A phenylalanine followed by three glycines marks a loop on the ribosome maturation factor RimM from an Alphaproteobacteria bacterium. The starting minibinder laid two helices across this loop and the surface beside it. All structures here were computed, and each change in binding is a prediction rather than a measurement.

Target: MASPKSPSAGPQTKRVCLGKVASAHGVKGLVKLVPYGEDITLIESLSPVYTGEKSSKTLSVKIQNTAGKHVLASIDGCTNRDQVEKLRGTELWVERNALPAIENDDEFYVEDLIGLEVRDDQKKTVGRIVKVDNFGGGDLLDVKPDHGQSAYIPFRDPYVGDVNTQEGWLALTRDGLDLLLTP

Starting binder, the first working design: SNGLTPEEREFREESKRVSRLLNELMQVAKRKVENGEITKKQFYELFKKYLEFKKRFREVEPKNIKKLLEDIMNYYREKGYEDILEEAKAAAQ

Here is the predicted structure of the unmutated complex.
Amino acid sequence: MASPKSPSAGPQTKRVCLGKVASAHGVKGLVKLVPYGEDITLIESLSPVYTGEKSSKTLSVKIQNTAGKHVLASIDGCTNRDQVEKLRGTELWVERNALPAIENDDEFYVEDLIGLEVRDDQKKTVGRIVKVDNFGGGDLLDVKPDHGQSAYIPFRDPYVGDVNTQEGWLALTRDGLDLLLTP
Amino acid sequence: SNGLTPEEREFREESKRVSRLLNELMQVAKRKVENGEITKKQFYELFKKYLEFKKRFREVEPKNIKKLLEDIMNYYREKGYEDILEEAKAAAQ
Repeated sequence: MASPKSPSAGPQTKRVCLGKVASAHGVKGLVKLVPYGEDITLIESLSPVYTGEKSSKTLSVKIQNTAGKHVLASIDGCTNRDQVEKLRGTELWVERNALPAIENDDEFYVEDLIGLEVRDDQKKTVGRIVKVDNFGGGDLLDVKPDHGQSAYIPFRDPYVGDVNTQEGWLALTRDGLDLLLTP
Repeated sequence: SNGLTPEEREFREESKRVSRLLNELMQVAKRKVENGEITKKQFYELFKKYLEFKKRFREVEPKNIKKLLEDIMNYYREKGYEDILEEAKAAAQ
């Protein structure tokens, strides 16, 4: 399953950025977080988290509310607005190996998927990815075939084969092609 | 003949009918979630069921193709998505 990632995260980095502190929320020391992906929901269980890619400084973050457009959180040791305003812009990093293995296996940036050439199981071009949506069960690729209407393809086994974002293509298995092509 | 028995030709035509219906069901559902007429959770439920029907369709034997079509239509009726079913049926004509 592909999850949105920090733009700066690469496959060989030891740490992954889950998001950053955006602003204070209220006067009791709550903050709004900017999530860089769904992995932000793990931040409480992964705390203490690092304040930088190579920083030894940590913060312990507790999620208060994940509904709506923002993630609200508290930070241990912060009880007022002045304390949390000093944290504005602080990035929240975890060790890559602390993330669940499932999320690590198939991570791709959404922007790196959009526009990829879609190929069949013999590597012939059949369409392109025009967007990526998620309705609560994982990422769906919205694939526009060369002819016909777009269709959703789950971005997971057994529908997707090889992915090569550097060369700009993604292969569908027979199961994936079956969802894209109609008689 | 053109290399197909009458039974093989009938199955091929029924298969095209099922395939068109499944595709149109998903196109209607996709438009409705995009327009807010159904929730994201409702769409994903329909999408999971669509994947199940596609698996059955790939392996369906000729004697079972009509039952598969009925099961598809009954699912949408029983779950309260008859509007999606009727729109898809019209589009699949």

## Design 1: Y44S

Binder Y44, on helix 2, lay against target F135 and G137 and hydrogen-bonded to the G137 backbone. Its replacement by serine was predicted to be severely damaging. No reliable binding arrangement emerged, perhaps because serine was too short to reach the loop.

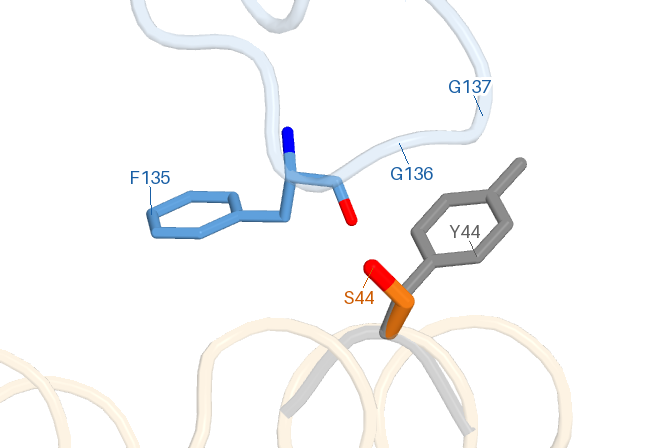
Y44S overlaid on the earlier pose, with the old side chain gray, the new one orange, and target F135, G136 and G137 blue. Each close-up shows one of several predicted models, with close polar atoms joined by dashes; some don't hold up in repeat predictions, and the text doesn't count them.

## Design 2: K40Q

Glutamine replaced binder K40, a helix 2 residue resting on target F135. Predicted binding was essentially unchanged. Glutamine kept that contact, suggesting that it did not need a charge. The working design retained K40.

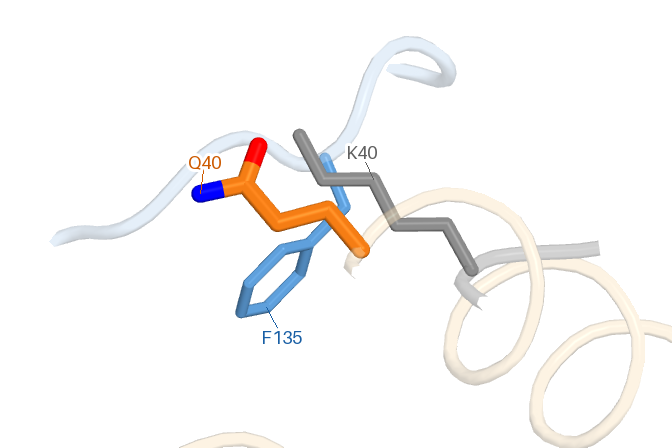
K40Q beside target F135.

## Design 3: K30T+K54E

Binder K30, on helix 1, formed a salt bridge with target D142 and leaned on Y152. On helix 2, K54 touched target D178 and L179, bonding to both the carboxylate and backbone of D178. The double replacement ranked far lower and could not be placed reliably. Losing the salt bridges was a plausible cause, but the two effects could not be separated.

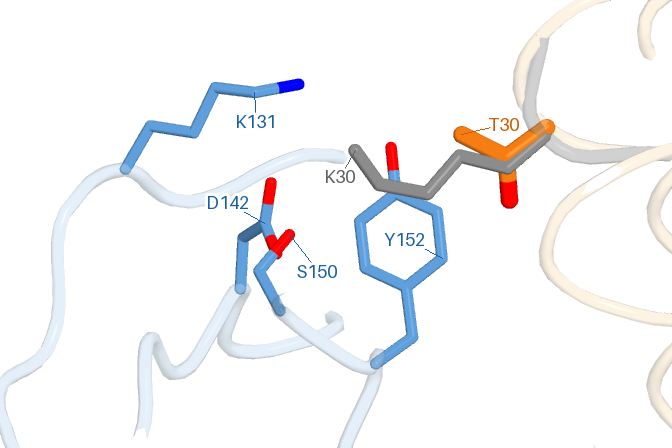
K30T overlaid on the earlier pose, with target K131, D142, S150 and Y152.

## Design 4: Y50E

Binder Y50, on helix 2, covered target L179. With glutamate there, predicted affinity fell. E50 made no lasting target contact, and binder K54 lost its hold on target D178, although binder R58 gained a salt bridge there. A carboxylate was probably a poor partner for the nonpolar leucine.

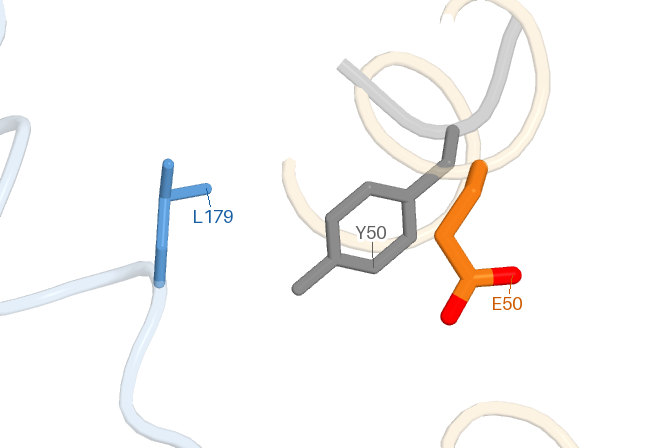
Y50E beside target L179.

## Design 5: K30L

Leucine alone replaced binder K30, the partner of target D142 and Y152. Predicted binding was much weaker, and the complex had no dependable geometry. Leucine offers a nonpolar surface but cannot pair with aspartate, so the lysine's charge probably mattered, despite the like charge of target K131 nearby.

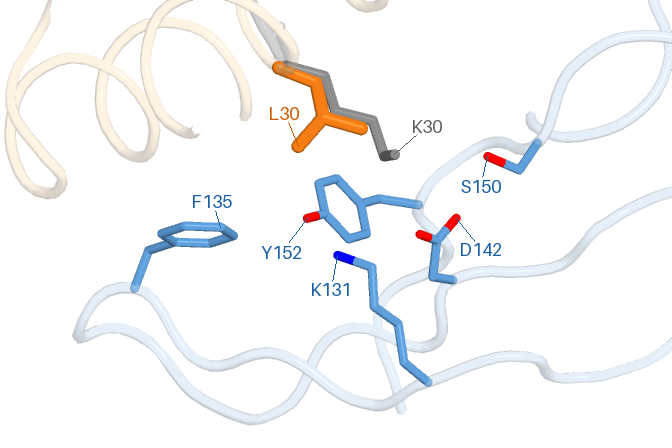
K30L overlaid on the earlier pose, with target K131, F135, D142, S150 and Y152.

## Design 6: E34R+F43L

Binder E34, on helix 1, formed a salt bridge with target K131, while F43, on helix 2, nestled against target F135 and Y152. This design was far inferior by the score, and its placement was uncertain. Arginine may have repelled K131, or leucine may have underfilled the space by the aromatic rings. The starting binder remained the working design.

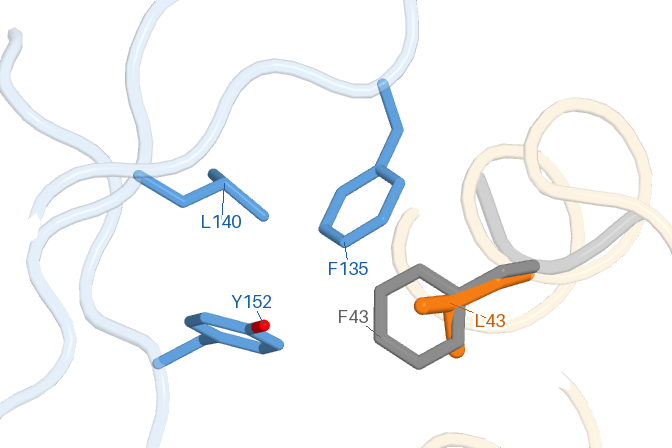
F43L overlaid on the earlier pose, with target F135, L140 and Y152.

## Design 7: M26Q

Binder M26, on helix 1, had no persistent contact with the target. Glutamine was predicted to be advantageous and entered the working design. Q26 only grazed target Y152, while binder K54 lost its salt bridge to target D178 and binder R58 approached the like charge of target R174. These contacts did not explain the gain.

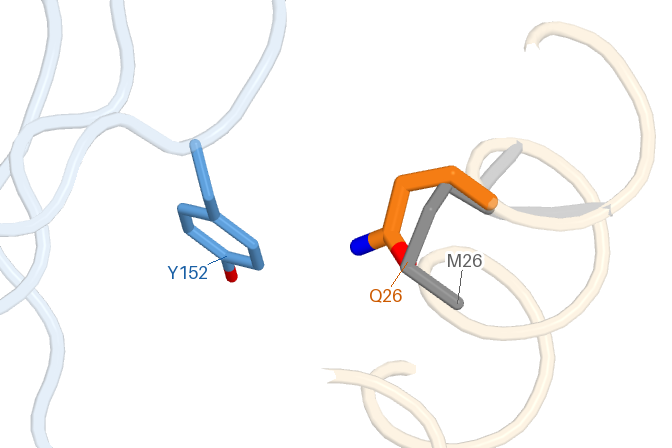
M26Q beside target Y152.

## Design 8: Q26Y

Tyrosine replaced binder Q26, at the edge of target Y152. Predicted affinity fell sharply. Yet Y26 lay against target A151 and Y152 and hydrogen-bonded to the Y152 backbone. Binder Q27 traded its bond to the target S150 backbone for one to Q149, so the bulky ring may have disturbed its neighbor.

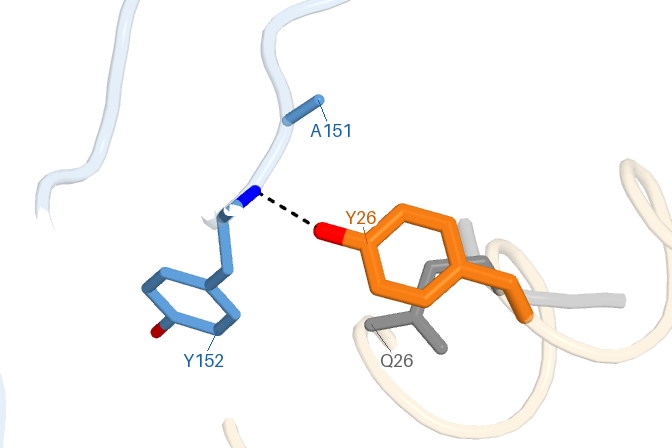
Q26Y with target A151 and Y152.

## Design 9: Q26E

The same binder glutamine, lightly touching target Y152, became glutamate. This was predicted to be tolerated, with no clear gain, so Q26 stayed. E26 made the same faint contact, suggesting that shape and polarity mattered more here than charge.

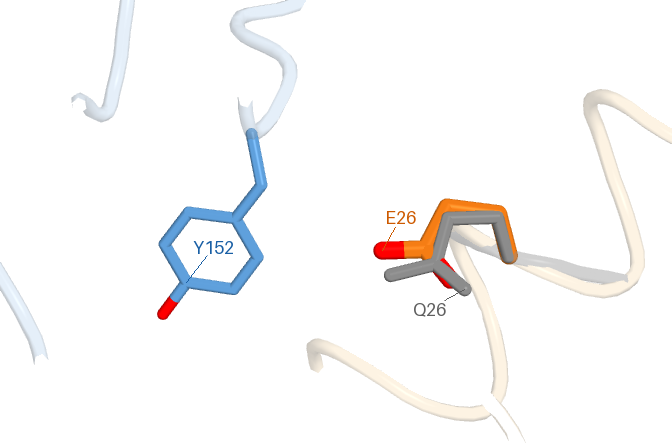
Q26E beside target Y152, with the old binder overlaid on the new pose.

## Design 10: R58N

Binder R58, on helix 2, formed a salt bridge with target D175 but also lay against the positive target R174. With asparagine, the design ranked about level. N58 hydrogen-bonded to target D178, and binder K54 regained its salt bridge there, possibly offsetting the lost pairing. The working design kept R58.

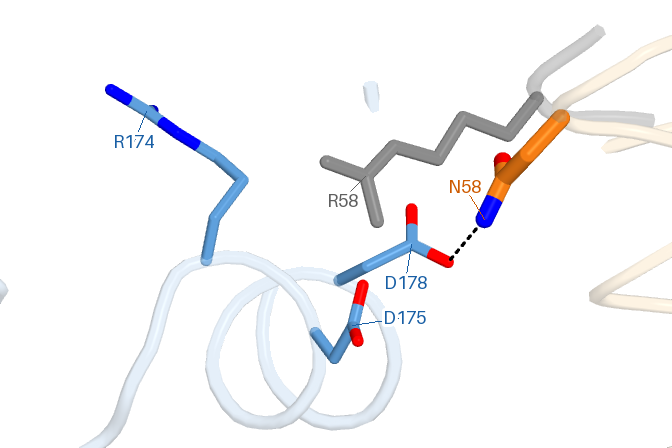
R58N with target R174, D175 and D178.

## Design 11: K30V+E34A

Valine and alanine replaced binder K30 and E34, which paired with target D142 and K131 respectively. Predicted binding was far weaker, with no trustworthy arrangement of the complex. Removing both complementary charges was a likely cause, though the share due to E34A was unknown.

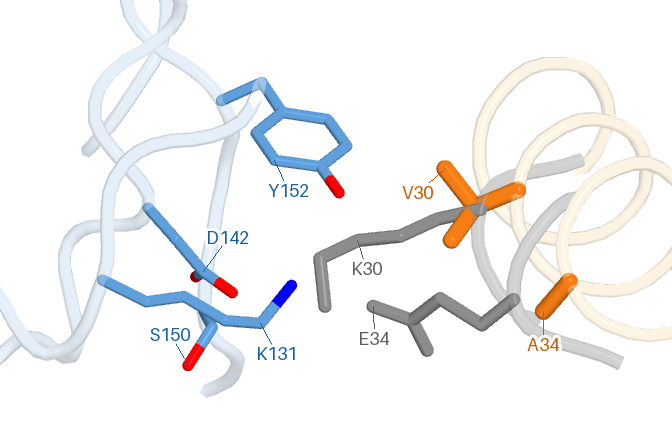
K30V+E34A with target K131, D142, S150 and Y152.

## Design 12: Y44E+F47L

In the working design, binder Y44 touched target G137, and F47, a turn along helix 2, sat against target L140, Y152 and P154. Predicted affinity rose, and both replacements were carried forward. E44 contacted target F135 and G137 and hydrogen-bonded to the G137 backbone, while L47 kept only the L140 contact. Binder E34 gained a hydrogen bond to target Y152, binder F43 reached target L140, and binder R58 paired with target D178. The helices may have settled into a better fit, but neither replacement could be credited alone.

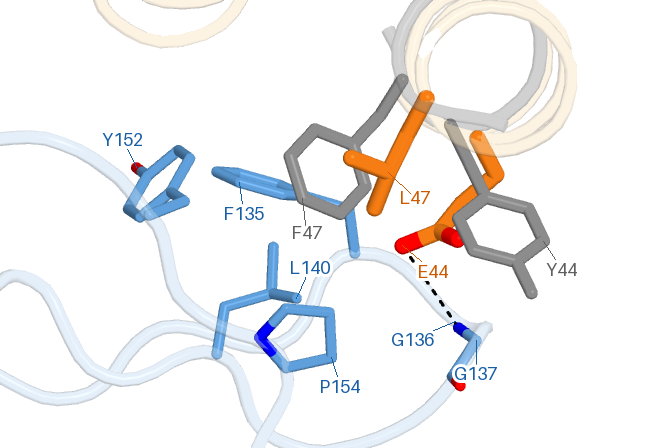
Y44E+F47L with target F135, G136, G137, L140, Y152 and P154.

## Design 13: E44D+K54L

Aspartate replaced binder E44, which met target F135 and G137. Leucine replaced binder K54, which touched target L179 and bonded to the D178 backbone. The pair was predicted to be highly damaging, leaving the binding mode unresolved. The shorter acid may have missed the loop, and leucine's side chain cannot donate a hydrogen bond, so either could have been responsible.

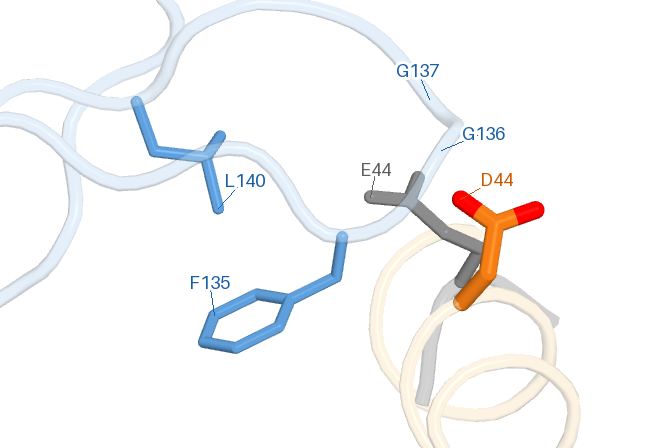
E44D with target F135, G136, G137 and L140.

## Design 14: Q26L

Binder Q26, still just brushing target Y152, became leucine. The design ranked much lower and was set aside. L26 rested on Y152, but binder N23 and Q27 lost contact with target L181. As with tyrosine, a less polar side chain pressing on Y152 may have displaced helix 1.

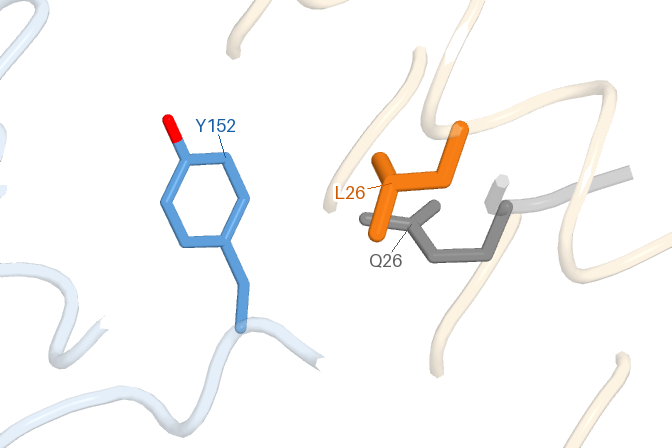
Q26L beside target Y152.

## Design 15: K40Q

Glutamine again replaced binder K40, which lay on target F135, now in a working design carrying M26Q+Y44E+F47L. The result was superior by the score and was kept. The binder shifted, and Q40 hydrogen-bonded to the backbone of target F135, G136, G137 and G138 while touching F135, G137 and L140. Binder Q26 gained a bond to the target L179 backbone, and binder L22 reached target P183. Glycines leave their backbone accessible, which suits an amide that both donates and accepts hydrogen bonds. Because K40Q was neutral in design 2, the intervening replacements probably enabled this fit.

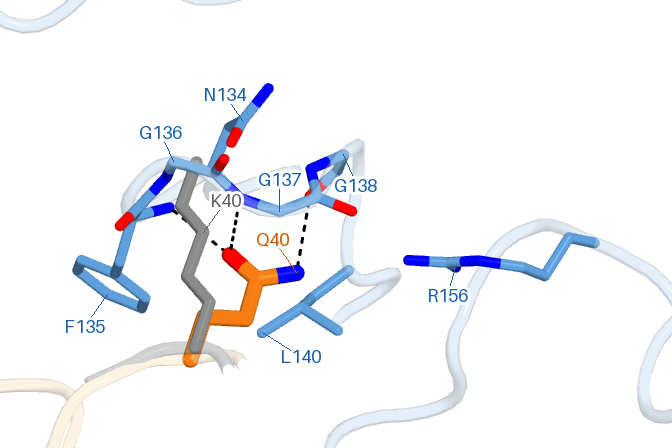
K40Q with target N134 through G138, L140 and R156, with the old binder overlaid on the new pose.

## The resulting binder

The best design carried M26Q+K40Q+Y44E+F47L and ranked far higher than the start, with a confidently predicted interface.

Final binder: SNGLTPEEREFREESKRVSRLLNELQQVAKRKVENGEITQKQFEELLKKYLEFKKRFREVEPKNIKKLLEDIMNYYREKGYEDILEEAKAAAQ

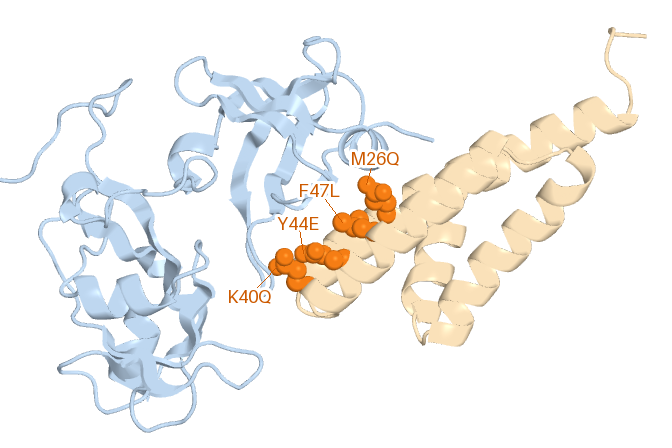
The whole final complex, with the target pale blue, the binder pale orange and the replaced side chains as orange spheres.

The predictions favored lysine at binder position 30, facing target D142, and every design that removed it ranked far lower. They also supported keeping binder E34 opposite target K131, binder F43 against target L140 and Y152, and binder K54 by the target D178 backbone, although these were only replaced in pairs. Over target L179, binder Y50 was preferred to an acid.

At the target's glycine loop, the predictions favored binder Q40 once Q26, E44 and L47 were present. In the final complex, E44 formed a salt bridge with target R156, and the nonpolar L47 met target P154 and L179. Binder position 26 did best with a polar glutamine or glutamate. The predictions argued against a short side chain such as serine at 44, and against leucine or tyrosine at 26, even though both made fuller contact with target Y152.